# Side-chain preferences of a minibinder against the ThsB TIR-like domain

The binder covers a surface of helices and loops on the TIR-like domain of ThsB, a protein of the bacterial Thoeris antiphage system. Exposed hydrophobic side chains lie there among amides and charged groups. The starting design is a helical minibinder of 84 residues.

Target sequence: MARKVFFSFKYDDVQRAMNVRNSNVITGAIKSGFIDKADFEEVERKGDNAIKAWIDKQLEGTTVTVVLVGANTNKSRWVKYEIDQSIARGNGILTIDVSKIKGLDGNTTECCSLRVKGYNHYLWNNGNGRDNLGKWVEDAAVAAGK

Starting binder: REELKKELKKAVEEVYKKHGDKDYKKMMMIIIDLIMKADEELLKKYLKGFEEQLEEIKKFQPESRKVFLEIIKEFIKILKEYLQ

Predicted complex (target, then binder):
């Protein structure tokens, strides 16, 4: 039972996001809409409303939003927008601390304390996210009536 | 620096043509953007990070390992040549 999942993350955490996605492919593939960088550069030049419209389009058809939390995730206004729109759409929502996954520079990082009030928060490494991501996503979907 | 961008984009497109994984292509394009913004010292850290990811690849699912291995080996090759 594969859910269509939107992964929300700050670009500094892209390698951490790849590791999360790659760890779960066999056990019931979770598909996501990521920002297409080629399209994003064109959209970014057109201003904030174009970026918002692009994000809204990527959220279409998703049932669960997974927010991957690294060092500066709480400082991204686009992660905030993605969370706000996920709530408005009635998506399941969860946050995952990915700070202990090595990033693009080969280092772990500190976690900002980003939480979404009323939604579950998980630890990737200590919470055995490799085995549990599918359950976390399903729980979030069920909680949202999906 | 423009030549570096072209080589990295070409590698991503070739892997995409073989495997058709749009999400990988999107994420690799983000990584290229970060590479283009990095100074030489940070690029050396990125190169070391990619080499360390080869050791982590054993933890990935088999299908993901194949795709990831192909693209990361190309990025390592391209970055090593650029940084020489």
């Amino acid at each position: 039972m594969a859910r269509k999942v939107f992964f929300s993350f700050k670009y500094d955490d892209v390698q951490r996001a790849m590791n999360v996605r790659n760890s779960n492919v066999i056990t019931g593939a979770i598909k996501s809409g990521f920002i297409d960088k080629a399209d994003f550069e064109e959209v970014e030049r057109k201003g904030d409303n174009a970026i918002k419209a692009w994000i809204d389009k990527q959220l279409e058809g998703t049932t669960v939003t997974v927010v991957l939390v690294g060092a500066n995730t709480n400082k991204s206004r686009w992660v905030k927008y993605e969370i706000d729109q996920s709530i408005a759409r009635g998506n399941g929502i969860l946050t995952i601390d990915v700070s202990k996954i090595k990033g693009l520079d080969g280092n772990t990082t500190e976690c900002c304390s980003l939480r979404v009030k009323g939604y579950n928060h998980y630890l990737w490494n200590n919470g055995n996210g490799r085995d549990n991501l599918g359950k976390w996503v399903e729980d979030a979907a069920v909680a949202a009536g999906k | 620096r423009e030549e570096l961008k072209k080589e990295l984009k070409k590698a991503v497109e070739e892997v995409y043509k073989k495997h058709g994984d749009k999400d990988y292509k999107k994420m690799m394009m983000i990584i290229i953007d970060l590479i283009m913004k990095a100074d030489e010292e940070l690029l050396k850290k990125y190169l070391k990070g990619f080499e360390e990811q080869l050791e982590e690849i054993k933890k990935f699912q088999p299908e993901s390992r194949k795709v990831f291995l192909e693209i990361i080996k190309e990025f390592i090759k391209i970055l090593k040549e650029y940084l020489q």

All structures and outcomes here are computed, not measured. Each variant is built on the incumbent, the best design so far, and compared with it. Residues belong to the binder unless assigned to the target.

## Gln53Met

The complex bearing Gln53Met is likely looser than that of the starting design, which remains the incumbent. In helix 3, either side chain rests against target Gln15, but with methionine Phe60 loses target Asn19 and Asn22. An amide may suit this polar neighborhood better than a thioether.

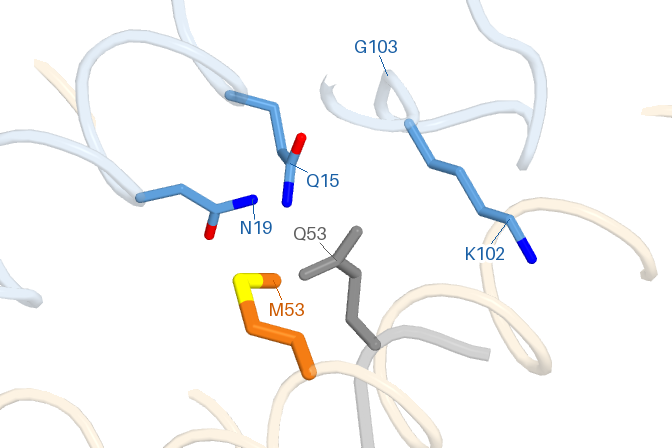
Gln53Met near target Gln15 and Asn19, with the old side chain gray, the new one orange and target residues blue. In every panel, a dashed line is a polar contact in that particular model; a bond that most other predictions lack is treated as absent in the text.

## Gln53Ala

Gln53Ala likely makes a looser binder and is discarded. Alanine has no lasting contact with the target, the binder shifts, and Phe60 again leaves target Asn19 and Asn22. Together, the two substitutions suggest that position 53 needs both reach and polarity.

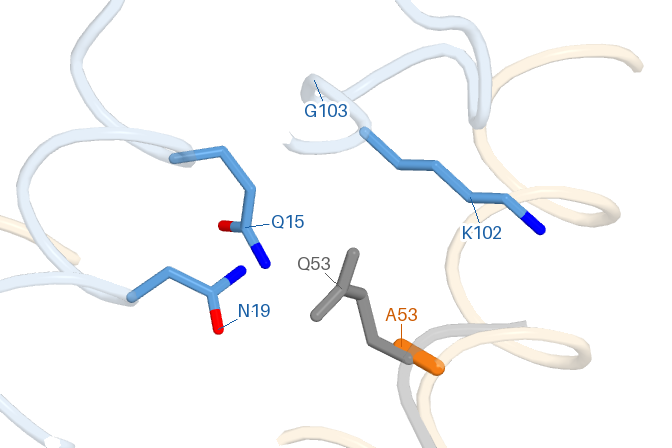
Gln53Ala with target Gln15, Asn19, Lys102 and Gly103.

## Leu34Ile/Gly49Met

The predicted outcome for Leu34Ile/Gly49Met is a loss, and neither mutation is kept. In helix 2, isoleucine preserves the leucine's contacts with target Tyr11 and Leu104. In helix 3, methionine reaches target Lys102 and Leu104, where glycine only grazed the loop. Ile31, however, loses target Leu104, and Met27 loses target Val14. Either mutation could be disturbing this hydrophobic packing.

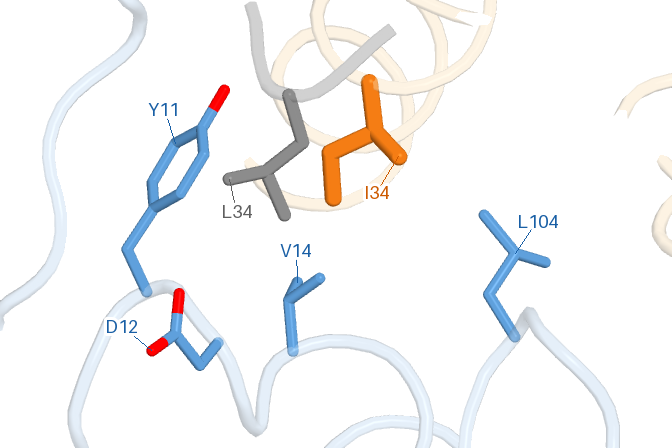
Leu34Ile with target Tyr11, Asp12, Val14 and Leu104.

## Lys45His

With Lys45His, predicted affinity slips, so lysine stays. This helix 3 residue only brushes target Leu104 and Asp105, although its positive charge may complement the aspartate better than a mostly neutral histidine would. The variant cannot be placed reliably on the target, leaving that explanation tentative.

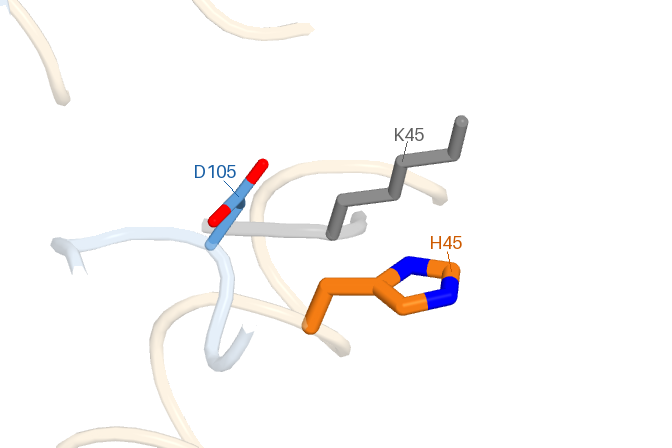
Lys45His beside target Asp105.

## Tyr46Pro

The complex bearing Tyr46Pro is likely about as tight as the incumbent's, and the mutation is not adopted. Tyrosine lies against target Leu104 and Asp105. Proline retains the leucine contact, while Lys45 takes up the aspartate. The aromatic ring thus appears dispensable, and proline is tolerated despite its tendency to disrupt helices.

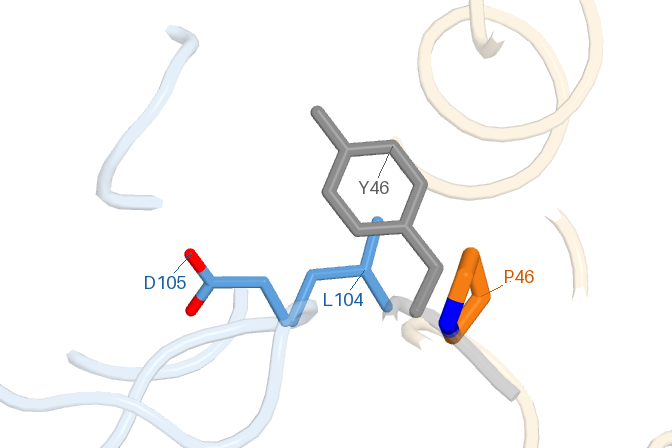
Tyr46Pro with target Leu104 and Asp105.

## Leu34Asn

Leu34Asn likely weakens binding and is set aside. Leucine sits against target Tyr11 and Leu104, a nonpolar setting that would poorly repay an amide for shedding its water. This remains an inference, since the variant's position on the target is uncertain.

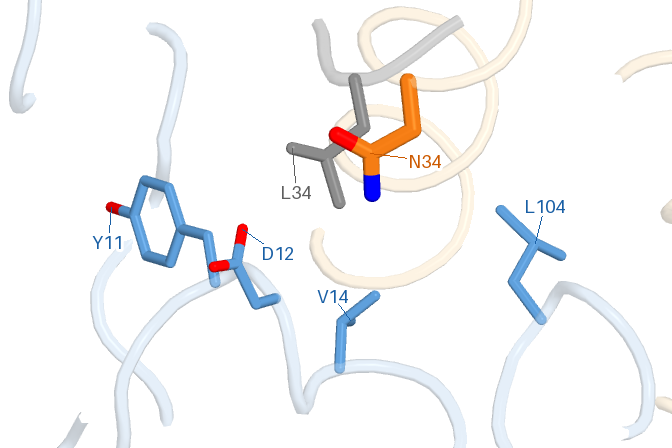
Leu34Asn with target Tyr11, Asp12, Val14 and Leu104.

## Ser64Phe

The predicted outcome for Ser64Phe is a gain, and this variant becomes the incumbent. In helix 4, serine touches target Asn22, whereas phenylalanine spans both target Arg21 and Asn22. Phe60 also gains target Met18, although Tyr24 and Met28 lose it. The broad ring plausibly covers surface that serine leaves open, as aromatic faces pack well against amide and guanidinium groups.

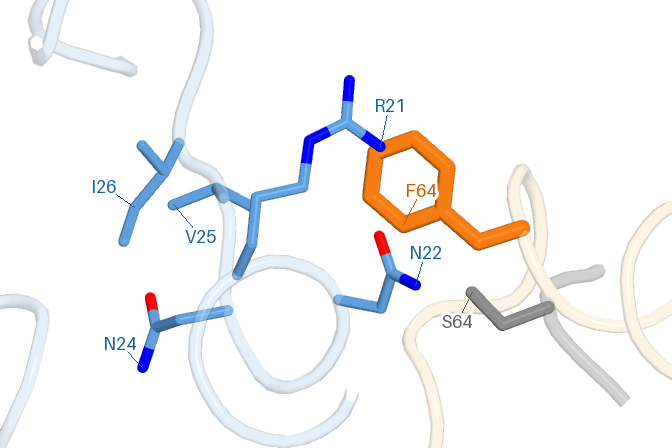
Ser64Phe with target Arg21, Asn22, Asn24, Val25 and Ile26.

## Leu34Ala/Phe64Trp

Where Leu34Ala/Phe64Trp is introduced, predicted affinity falls steeply, and the incumbent stands. Alanine gives up target Tyr11 and scarcely reaches target Leu104. Tryptophan keeps the phenylalanine's partners and adds target Val25, but the binder moves and Phe60 loses target Met18 and Asn19. A cavity at 34, excess bulk at 64, or both could be responsible.

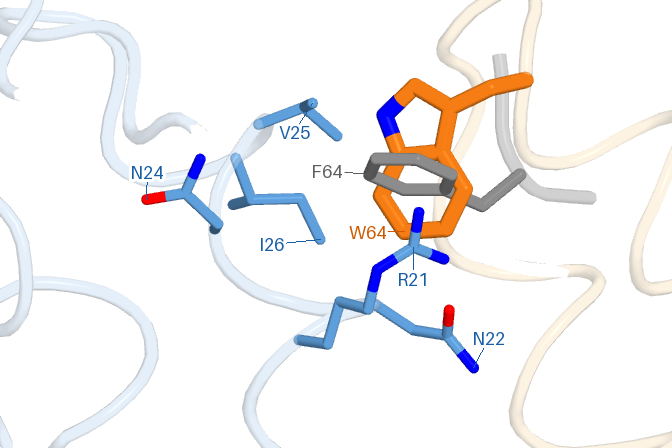
Phe64Trp with target Arg21, Asn22, Asn24, Val25 and Ile26.

## Lys59Gln/Phe60Gln

The complex bearing Lys59Gln/Phe60Gln is likely looser, and the pair is dropped. At the end of helix 3, position 59 loses a marginal contact with target Arg130. In the following loop, Phe60 lies across target Met18, Asn19 and Asn22, whereas glutamine only skims target Arg130, and the binder shifts. Removal of the ring is the more plausible cause, though it is not isolated here.

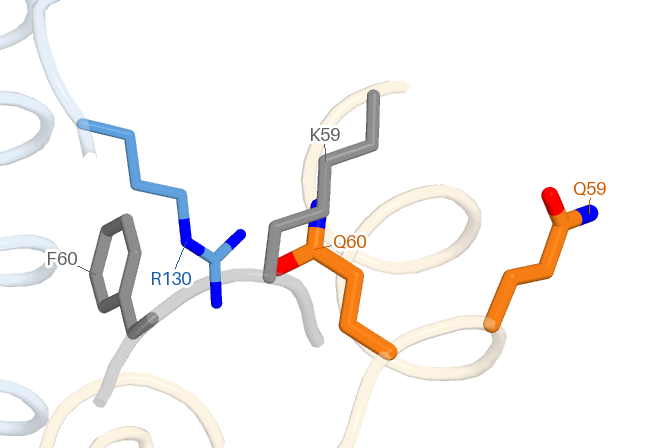
Lys59Gln/Phe60Gln near target Arg130, with the old binder superimposed on the new pose.

## Asp23Glu/Phe60His

Asp23Glu/Phe60His likely makes a looser binder and is not retained. In helix 2, Asp23 forms a salt bridge with target Arg21, which glutamate hardly contacts in this variant. Histidine holds none of Phe60's contacts, and neighboring Gln61 loses its backbone hydrogen bond to target Asn22. This variant alone cannot apportion the effect.

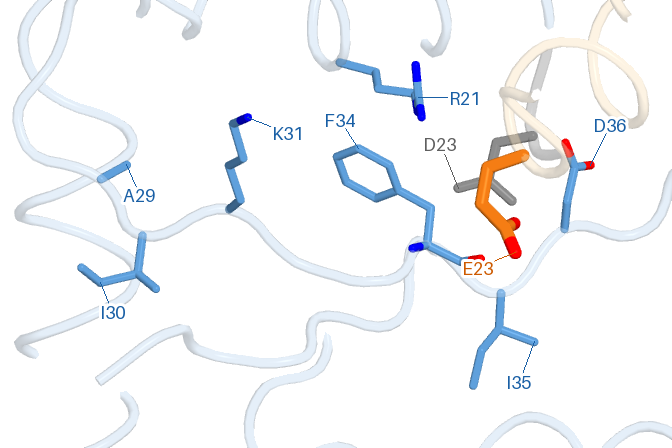
Asp23Glu in the double mutant, with target Arg21, Ala29, Ile30 and Lys31.

## Asp23Glu

The predicted outcome for Asp23Glu alone is a gain, giving a new incumbent. Aspartate contacts target Arg21 and Ala29; the longer glutamate lies against target Arg21 and Ile30. The salt bridge is no longer seen, so the contacts do not readily explain the improvement. The comparison does assign the preceding loss to Phe60His, suggesting that the smaller, more polar ring is a poor substitute.

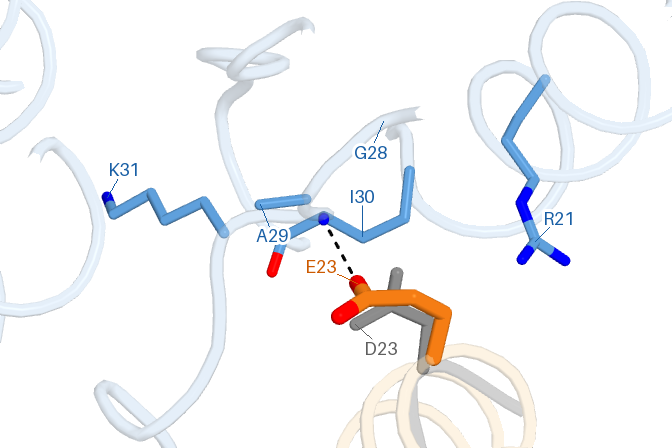
Asp23Glu with target Arg21, Gly28, Ala29, Ile30 and Lys31.

## Tyr24Asn/Phe68Gln

With Tyr24Asn/Phe68Gln, predicted affinity climbs, and both mutations are carried forward. In helix 2, Tyr24 has no stable partner, whereas asparagine hydrogen-bonds to target Arg21 and Asn22. In helix 4, glutamine largely surrenders Phe68's packing on target Met18 and Asn22, but Met28 regains target Met18. Phe64 now contacts only target Asn22. The new hydrogen bonds are an attractive explanation, although neither mutation is tested alone.

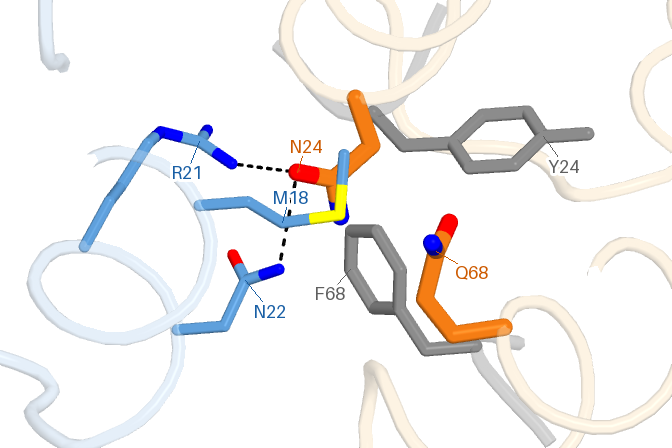
Tyr24Asn/Phe68Gln with target Met18, Arg21 and Asn22.

## Glu52Asn

The complex bearing Glu52Asn is likely no different in strength, so glutamate remains. Its salt bridge from helix 3 to target Lys102 gives way to glancing contacts with that lysine and target Gly106. The ion pair seems to contribute little, perhaps because water competes for both charges.

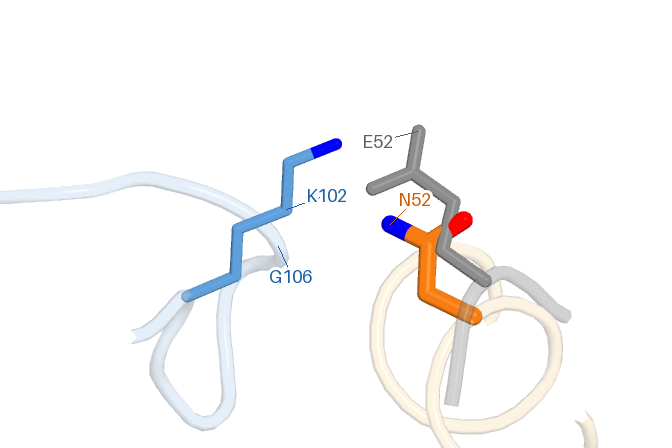
Glu52Asn with target Lys102 and Gly106.

## Phe64Lys

Phe64Lys likely makes a much looser binder and is rejected. The ring's packing on target Asn22 disappears, and lysine merely grazes target Asn24. Farther away, Lys59 loses its backbone hydrogen bond to target Arg130. A flexible cation presumably cannot replace the flat ring, and may be repelled by nearby target Arg21.

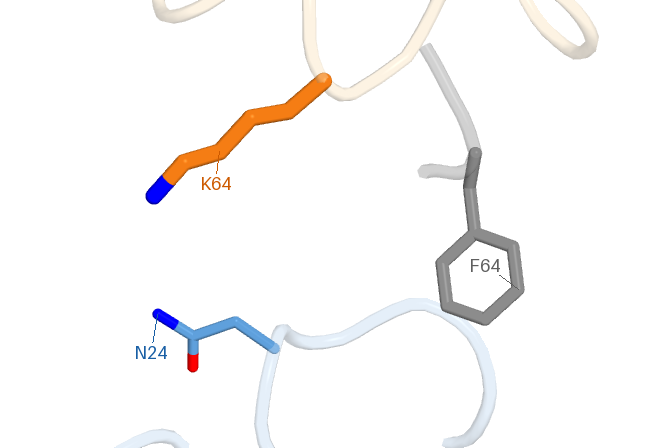
Phe64Lys near target Asn24, with the old binder superimposed on the new pose.

## Gly49Asn

The predicted outcome for Gly49Asn is a wash, and glycine is kept. Where glycine makes only faint contact, asparagine hydrogen-bonds to target Gln15 and the backbone of target Leu104, and packs against target Leu104 and Gly106. Desolvating the amide, or the loss of Lys45's contact with target Asp105, may offset these additions.

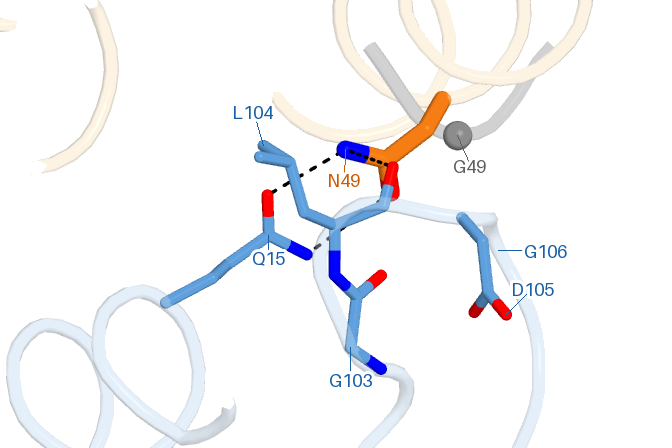
Gly49Asn with target Gln15, Gly103, Leu104, Asp105 and Gly106.

## Gly49Arg/Gln61Asp

Where Gly49Arg/Gln61Asp is introduced, predicted affinity slips, leaving the incumbent in place. Arginine hydrogen-bonds to the backbone of target Lys102 and Gly103, but brings a positive charge toward that lysine. In the binder's loop, aspartate exchanges Gln61's hydrogen bond to the backbone of target Ser23 for one to that of target Val25. Glu23 also loses target Arg21. The new bonds evidently do not compensate, and either mutation may be at fault.

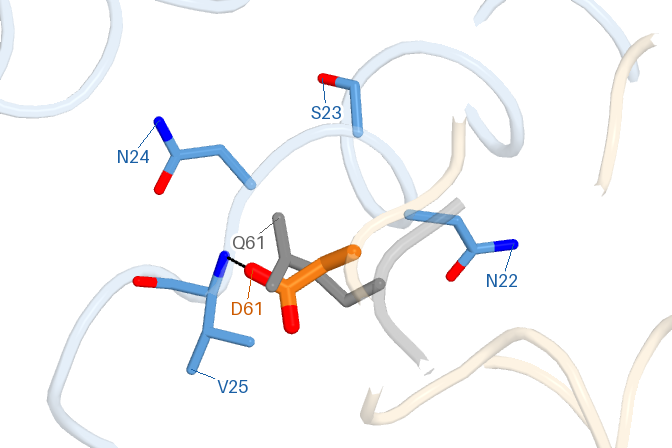
Gln61Asp with target Asn22, Ser23, Asn24 and Val25.

## Asp21Val/Glu23Tyr

The complex bearing Asp21Val/Glu23Tyr is likely looser, and neither mutation is adopted. Valine abolishes the salt bridge from Asp21, in the loop before helix 2, to target Arg21. Tyrosine only skims that arginine, against which Glu23 packs. Removing both carboxylates probably leaves its charge poorly complemented, although their separate contributions are unresolved.

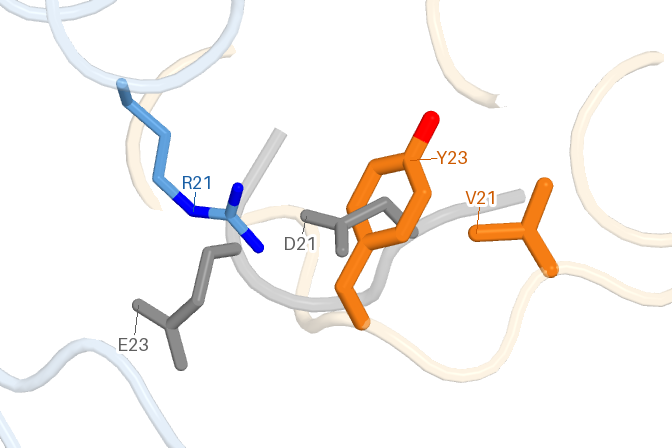
Asp21Val/Glu23Tyr near target Arg21, with the old binder superimposed on the new pose.

## What the target asks of a binder

The best design carries Asp23Glu/Tyr24Asn/Ser64Phe/Phe68Gln. It is predicted to bind far better than the starting design, with a confidently modelled interface.

Final binder: REELKKELKKAVEEVYKKHGDKENKKMMMIIIDLIMKADEELLKKYLKGFEEQLEEIKKFQPEFRKVQLEIIKEFIKILKEYLQ

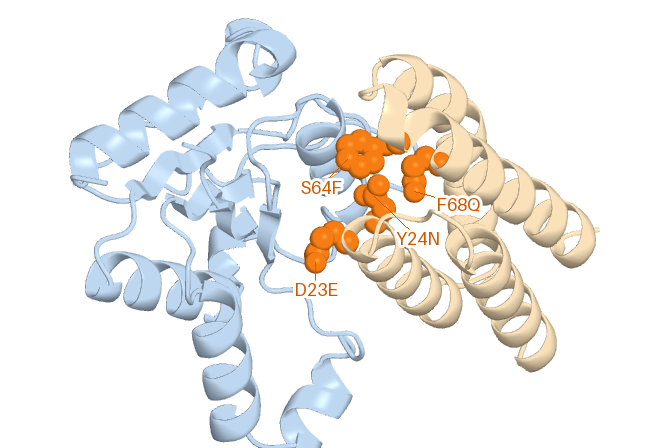
The final complex, with the target pale blue, the binder pale orange and the mutated side chains as orange spheres.

The predictions favor a hydrophobic center, in which Met27, Met28, Ile30, Ile31, Leu34 and Phe50 cover target Tyr11, Val14, Met18 and Leu104. Of these binder positions only 34 is varied, and leucine is the best choice seen. They also favor phenylalanine at 60, across target Met18, Asn19 and Asn22, and at 64, against target Asn22.

Around these, the preferred side chains are polar: acids at 21 and 23 beside target Arg21, asparagine at 24 in combination with glutamine at 68, glutamine at 53 against target Gln15 and Asn19, and lysine at 45 near target Asp105. Gln61 is retained along target residues 22 to 25, though never varied alone. Positions 46, 49 and 52 each tolerate a substitution without benefit.

The predictions argue against lysine at 64 most clearly, and against histidine at 45 or 60, asparagine at 34, methionine or alanine at 53, and the pairing of alanine at 34 with tryptophan at 64. Added contacts give no assurance of tighter predicted binding, particularly when the established packing is disturbed.